# Reading a nanobody interface on HisH

A glutamine on the C-terminal helix of HisH, a subunit of bacterial imidazole glycerol phosphate synthase, sits in the middle of this site. Both CDR1 and CDR2 of the starting nanobody reach it, while CDR3 lies against acidic residues nearby.

Target: MNSVSPPIGILRYNAGNIGSVQRALARLDIPVQVIETPDQLQDVSGLIFPGAGAANAAMRDLRERGLIESIRSFQKPFLGLCLGMQLLFDFSEEGTTECLGILKGKVKSLPENVIRPHMGWNRLSTGGYAYFVHSYICEPDDPGVITQTVQYGSPICAGVRQKNFFGVQWHPEKSAEAGDQFLLSFAQLCK

Starting nanobody: QVQLVESGGGLVQPGGSLRLSCVASGFTVSNYVMNWFRQAPGKEREFVAGVAWFGDITYYADSVKGRFTVSRDDAKNTVYLQMNSLKPEDTGVYYCKRPKSSRTPPLWGQGTQVTVSS

In silico complex, binder last:
Amino acid sequence: MNSVSPPIGILRYNAGNIGSVQRALARLDIPVQVIETPDQLQDVSGLIFPGAGAANAAMRDLRERGLIESIRSFQKPFLGLCLGMQLLFDFSEEGTTECLGILKGKVKSLPENVIRPHMGWNRLSTGGYAYFVHSYICEPDDPGVITQTVQYGSPICAGVRQKNFFGVQWHPEKSAEAGDQFLLSFAQLCK
Amino acid sequence: QVQLVESGGGLVQPGGSLRLSCVASGFTVSNYVMNWFRQAPGKEREFVAGVAWFGDITYYADSVKGRFTVSRDDAKNTVYLQMNSLKPEDTGVYYCKRPKSSRTPPLWGQGTQVTVSS
Repeated sequence: MNSVSPPIGILRYNAGNIGSVQRALARLDIPVQVIETPDQLQDVSGLIFPGAGAANAAMRDLRERGLIESIRSFQKPFLGLCLGMQLLFDFSEEGTTECLGILKGKVKSLPENVIRPHMGWNRLSTGGYAYFVHSYICEPDDPGVITQTVQYGSPICAGVRQKNFFGVQWHPEKSAEAGDQFLLSFAQLCK
Repeated sequence: QVQLVESGGGLVQPGGSLRLSCVASGFTVSNYVMNWFRQAPGKEREFVAGVAWFGDITYYADSVKGRFTVSRDDAKNTVYLQMNSLKPEDTGVYYCKRPKSSRTPPLWGQGTQVTVSS
């Protein structure tokens, strides 16, 4: 009579970069399932896309797995991490890549007047410190989707939300207590 | 030193309202997910409502959606549960909880009794 809630899916397109996210969720007792195909999406309560590597390689792999339209039409909570946030937008300068086009805007290289990559701990506009490692930044067309910023030469978009799609530029799996609290909040939303 | 203290419970007629408070000491509530649970006699604790670490994101059990509202007052380091349209099945001890994280153990308050009866 009491049913177990479906697990949160973790999208895999590059096996090396999901292990840290899996371990972080396991430490929080959050059930997860690795997702590689569209068929698996109907069995999850929400979806995390822990992106790493180059935008063009990631989009090519999503296309080869048949995941693009399934992600675009996904109605449950979706969370993109780092590259996974960037791929929510229309276009990325990284590899001259057309992305998912879920959020209007583009992804550009960090300005030349700061060190690339932005690497290390930095303070979120919402409070707390998070771990960053990235060379590209999201520029949403609609600033109303921005949920967090971080100062790095200038204010940079560090988090977004539109409907069921969330994204953060930082790494919750590497951000200690702030990361734990963010992942717990996302998991509660998936219930 | 680190603790949660609930208050605001009591006896109320069906259809009535109560507002529960959960005052935190030793940590800042706005940095944490904060949940309300309840326990009826002879039953297990069940989730009621929660508020996210940041922003205005709240979540509710189906049995209380539309009737209960969770909120947070950062200046008072307090989490609230506004309970409207109370029913006899809402009777129980209401607990405030800070869920466990990888570095932080779960923290429960002592609970406050809510009784809904004629």

That glutamine is target Gln181. Numbering runs sequentially along each chain, without an antibody scheme. Every structure and outcome here is a computed prediction, and none is a lab measurement. Each variant is compared with the parent, meaning the best design so far.

## CDR1 and CDR3 around target Glu177 and Gln181

The short version for Tyr32Glu: likely much worse binding. In the parent, this CDR1 tyrosine rests against target Glu177 and Gln181, but the variant has no reliably modelled placement. Trading a ring for a negative charge beside Glu177 plausibly costs packing and adds repulsion.

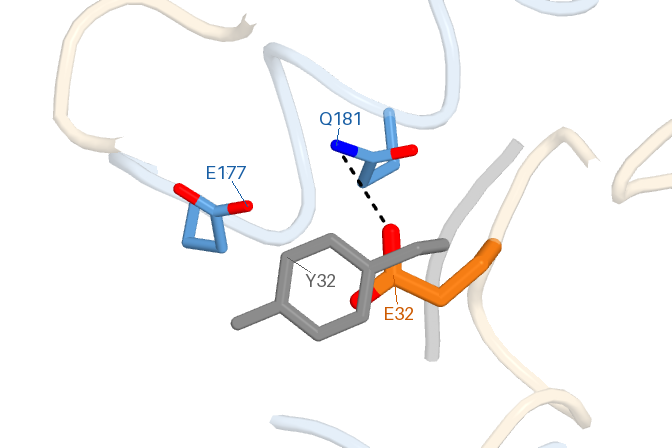
Tyr32Glu beside target Glu177 and Gln181, with the old side chain gray, the new one orange and target residues blue. The close-ups each come from a single predicted structure, whose polar contacts are dashed; the discussion ignores those that don't recur across predictions.

Ser101Met is likely a major setback. This CDR3 serine hydrogen bonds to target Glu177 and touches Asp180. With methionine, the binder's position becomes uncertain, perhaps because the longer side chain needs more room and cannot replace the hydroxyl.

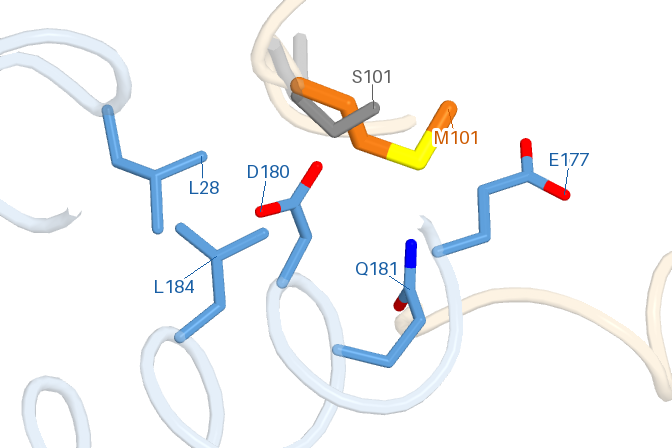
Ser101Met with target Leu28, Glu177, Asp180, Gln181 and Leu184.

Val33Ser in CDR1: likely a far poorer binder than the parent. Valine lies against target Leu184 and Ser185 while its backbone bonds to Gln181. The variant yields no dependable binding arrangement, and serine is probably too small and polar to cover Leu184.

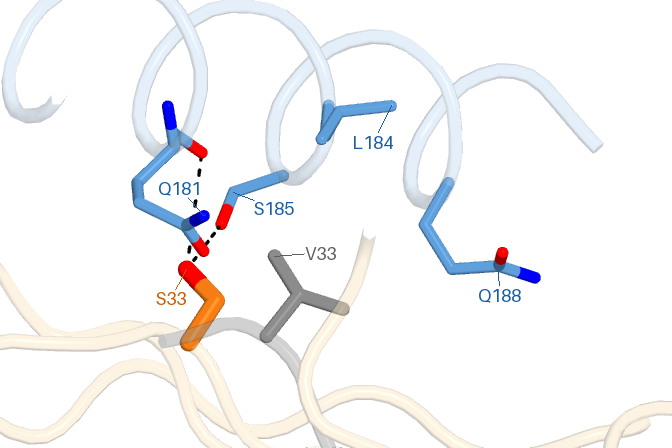
Val33Ser with target Gln181, Leu184, Ser185 and Gln188.

For Tyr32Asn, the short version is much weaker predicted binding. Again the binder cannot be placed with confidence. Asparagine is neutral, so charge alone cannot explain both results at this position. Losing the ring's broad contact with target Glu177 and Gln181 is the likelier common cause.

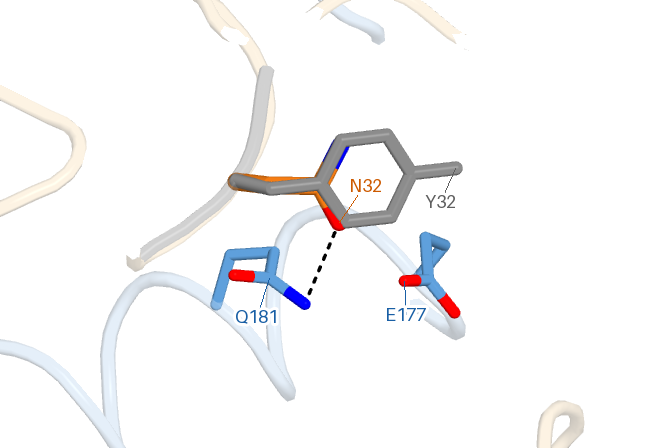
Tyr32Asn with target Glu177 and Gln181.

## CDR2 and CDR3 along the helix

Trp53Val is likely an improvement, and becomes the parent. The CDR2 tryptophan touches target Ala178, Gln181 and Phe182. Valine keeps only Gln181 of those, along with the backbone hydrogen bond to Ser185. However, binder Phe54 now reaches target Phe166 and Ser185, and binder Arg103 reaches target Glu177. Removing bulk may let the neighboring residues seat more closely.

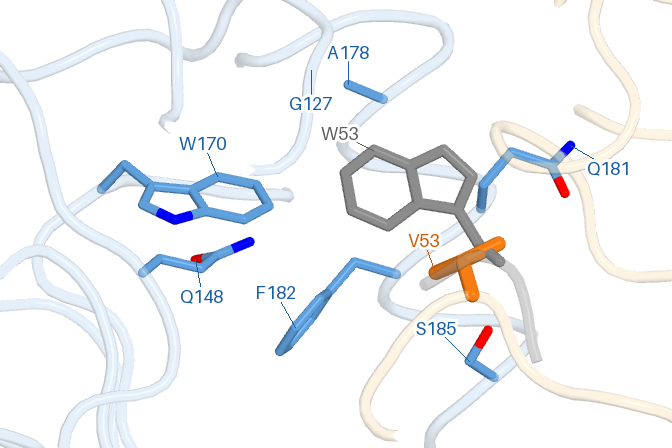
Trp53Val with nearby target residues, including Ala178, Gln181, Phe182 and Ser185.

Ser101Gly in CDR3: likely a much poorer binder than the new parent. Glycine loses the bond to target Glu177 and only grazes Leu28, Asp180, Gln181 and Leu184. Binder Lys100 loses its bond to the target Arg27 backbone, and binder Arg103 leaves target Ala176 and Glu177, although binder Thr104 gains a bond to Glu177. Taken with methionine, this suggests that position 101 needs a small hydrogen bond donor.

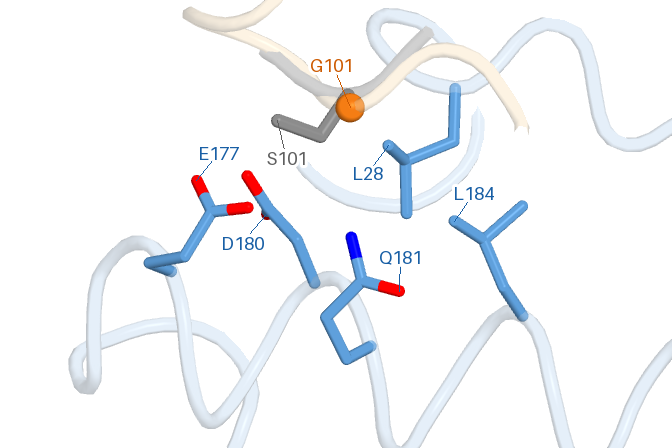
Ser101Gly with target Leu28, Glu177, Asp180, Gln181 and Leu184.

The short version for Gly50Asp: likely far worse binding. This CDR2 glycine just brushes target Gln188, and the aspartate variant has no trustworthy placement. There may be little room for a side chain here, especially a charged one.

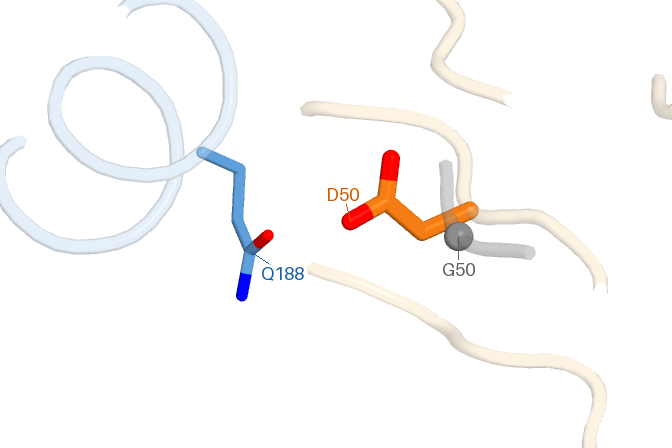
Gly50Asp with target Gln188.

Tyr59Leu is likely a setback. The CDR2 tyrosine leans on target Gln188, whereas leucine meets the terminal Lys191 instead. Binder Arg103 also loses touch with target Glu177. Giving up Gln188 is a plausible part of the cost.

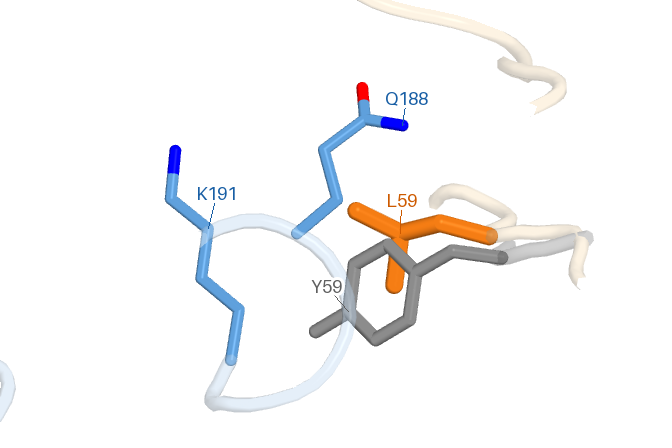
Tyr59Leu with target Gln188 and Lys191.

Ser102Asp in CDR3: likely a far poorer binder than the parent. Serine touches target Arg27 and bonds to Asp180 through both backbone and side chain. Aspartate keeps the backbone bond and gains a salt bridge with Arg27, while binder Thr104 picks up a bond to target Glu177. But a carboxylate now replaces the hydroxyl beside Asp180, and the lost bond and repulsion apparently outweigh those gains.

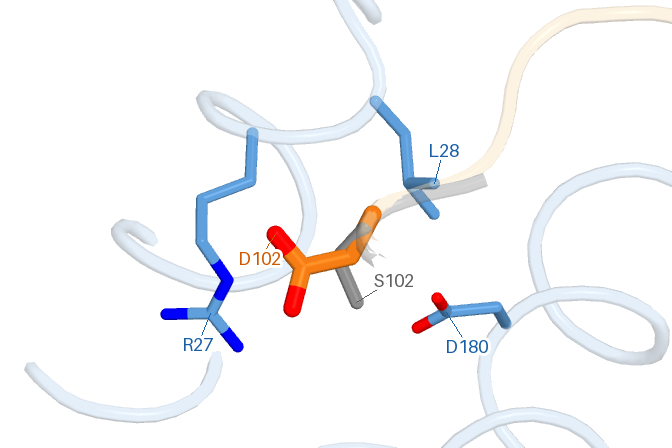
Ser102Asp with target Arg27, Leu28 and Asp180.

For Tyr59Gln, the short version is no predicted change, so the parent keeps tyrosine. Glutamine holds the contact with target Gln188 and adds a hydrogen bond to the Lys191 backbone. Compared with leucine, this suggests that reaching Gln188 matters more than having a ring.

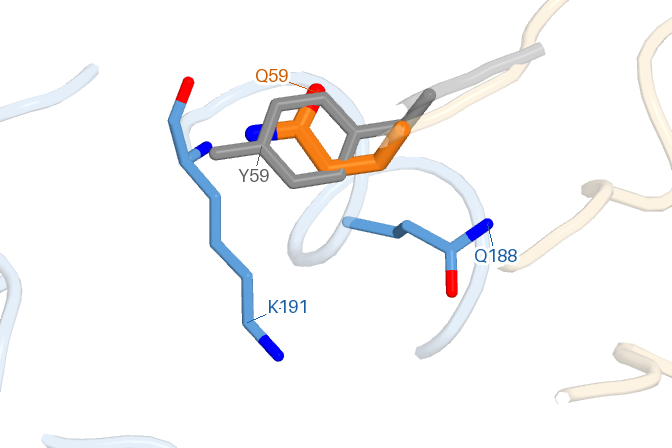
Tyr59Gln with target Gln188 and Lys191.

## Side chains facing target Glu177 and Gln188

Arg103Tyr is likely an improvement, and is carried forward. At this CDR3 position, arginine lies against target Ala176 and Glu177 without a modelled salt bridge. Tyrosine keeps both contacts and extends to Asp180. Despite the acidic surroundings, a broad ring seems to serve better than a flexible, positively charged chain.

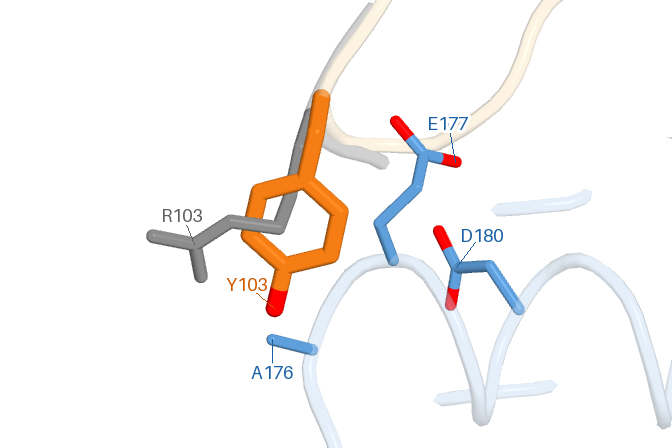
Arg103Tyr with target Ala176, Glu177 and Asp180.

Val33Leu in CDR1: likely a better binder than the parent, which it replaces. The backbone bond to target Gln181 and the contact with Leu184 persist, while the side chain trades Ser185 for Gln188. One extra carbon probably lets it fit farther along the helix while staying nonpolar against Leu184.

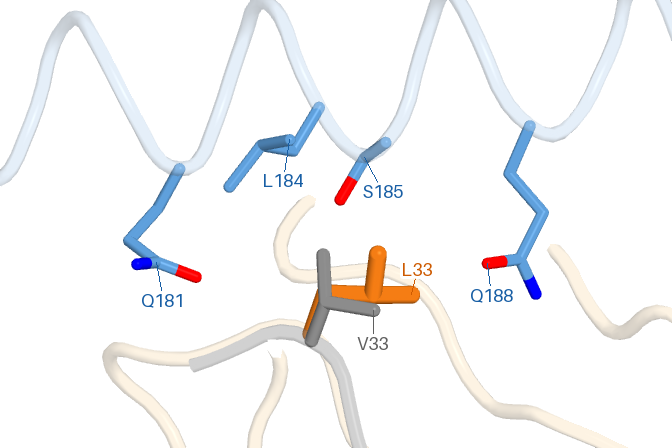
Val33Leu with target Gln181, Leu184, Ser185 and Gln188.

The short version for Gly50Leu: likely much worse binding. Leucine makes fuller contact with target Gln188, and binder Ile57 gains target Leu189. However, binder Asn35 loses its hydrogen bond to Gln188, and binder Tyr59 loses both its Gln188 contact and its bond to the target Ser185 backbone. Together with aspartate, this suggests that glycine leaves space its neighbors need.

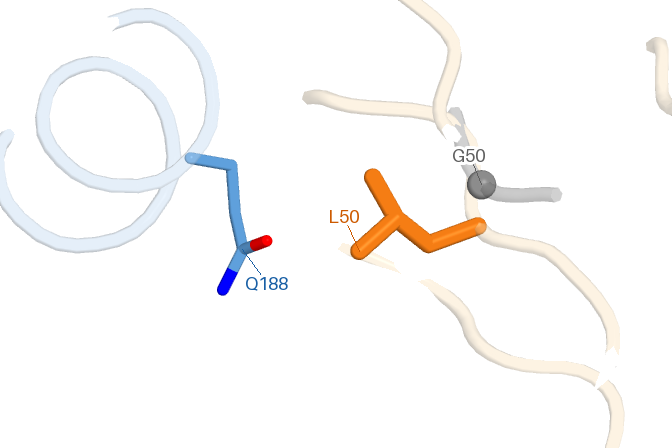
Gly50Leu with target Gln188.

## The CDR2 turn and the CDR3 edge

Gly55Pro is likely a wash, and is not kept. Neither residue makes lasting contact with the target from this spot in CDR2, which may explain the tolerance. Binder Lys100 gains a hydrogen bond to the target Arg27 backbone, with no evident benefit.

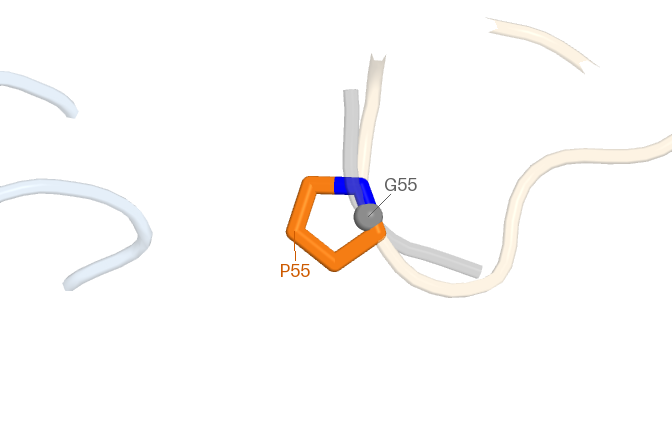
Gly55Pro, with no target residue close enough to draw.

Ser102Ile in CDR3: likely a far poorer binder than the parent. Isoleucine rests against target Arg27 but loses both hydrogen bonds to Asp180. Elsewhere, binder Val53 gains target Phe182 and binder Phe54 loses target Phe186. Both replacements at 102 remove the hydroxyl, which points to its bond with Asp180 as the feature to preserve.

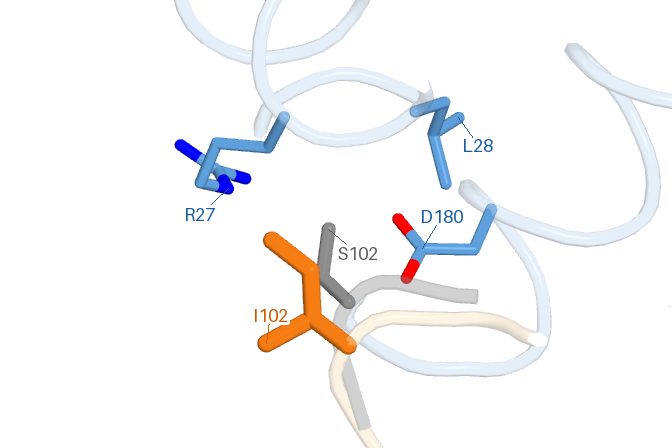
Ser102Ile with target Arg27, Leu28 and Asp180.

The short version for Phe54Met: likely no change in binding, and phenylalanine stays. The CDR2 ring sits against target Phe166, Phe182, Ser185 and Phe186, and methionine retains all but Phe186. This aromatic patch appears to accept a flexible hydrophobic chain about as well as a ring.

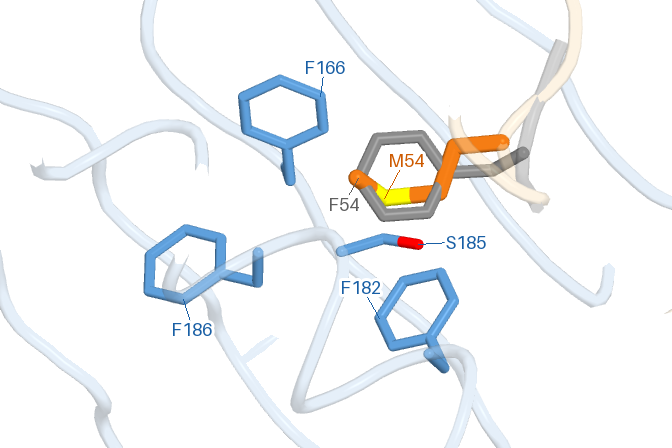
Phe54Met with target Phe166, Phe182, Ser185 and Phe186.

## CDR1 across the middle of the helix

Leu33Tyr is likely a large setback. Tyrosine keeps the backbone bond to target Gln181 and the contacts with Leu184 and Gln188. It adds a hydrogen bond to Gln188, but binder Asn35 loses its own. Binder Phe47 also reaches Gln188, and binder Ser102 touches and bonds to target Arg27. These contacts do not readily explain so large a drop, though the ring may be too bulky here.

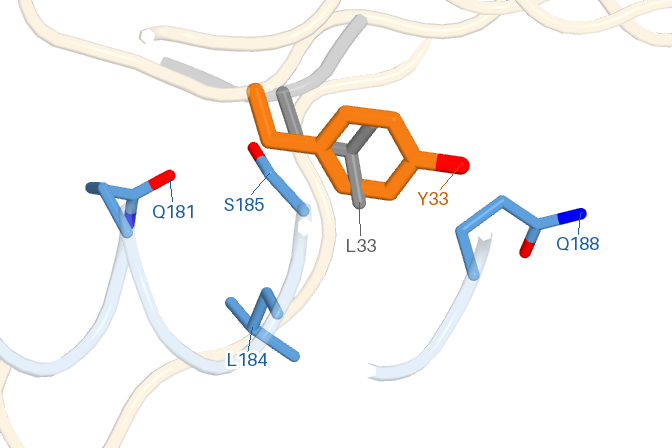
Leu33Tyr with target Gln181, Leu184, Ser185 and Gln188.

Tyr32Leu in CDR1: likely a poorer binder than the parent. Leucine holds target Gln181 but loses Glu177. Binder Val53 gains target Phe182 and binder Ser102 bonds to target Arg27, apparently without making up the difference. All three replacements at 32 fit the idea that the ring's value lies in spanning Glu177 and Gln181.

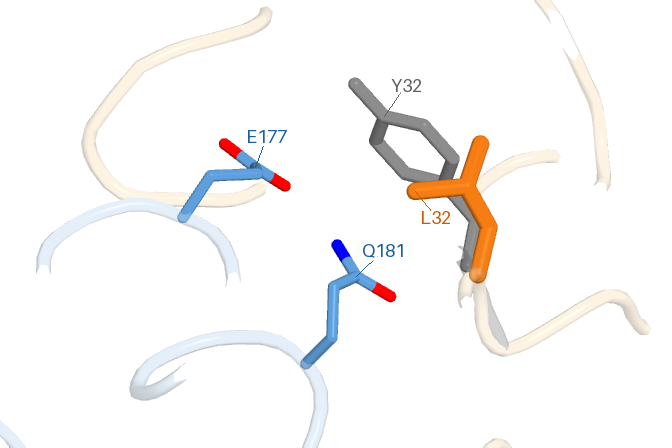
Tyr32Leu with target Glu177 and Gln181.

## The whole interface

The best design is Val33Leu + Trp53Val + Arg103Tyr. It is predicted to bind far better than the start, and its interface is modelled with confidence.

Final nanobody: QVQLVESGGGLVQPGGSLRLSCVASGFTVSNYLMNWFRQAPGKEREFVAGVAVFGDITYYADSVKGRFTVSRDDAKNTVYLQMNSLKPEDTGVYYCKRPKSSYTPPLWGQGTQVTVSS

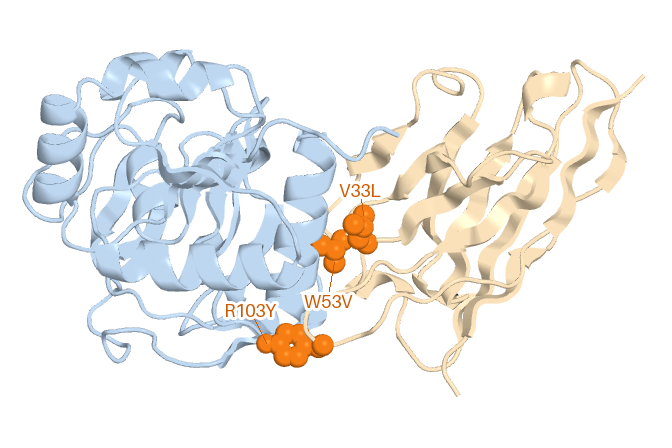
The final complex, with the target pale blue, the binder pale orange and the side chains that differ from the start as orange spheres.

On this target, the predictions favor a binder that covers the C-terminal helix with carefully sized side chains. Tyrosines at binder positions 32 and 103 lie against target Glu177. A medium aliphatic residue at 33 covers target Leu184, a compact one at 53 sits by Gln181, and phenylalanine or methionine at 54 meets the target's phenylalanine patch.

For polar contacts, they favor serines at 101 and 102, bonding to target Glu177 and Asp180. Around target Gln188, they favor glycine at 50, an undisturbed bond from binder Asn35, and tyrosine or glutamine at 59.

They argue against acidic residues at 32 or 102, added bulk at 50, tryptophan at 53, and either a small polar residue or a large ring at 33. A new contact is generally not predicted to pay off when it displaces one of these hydrogen bonds.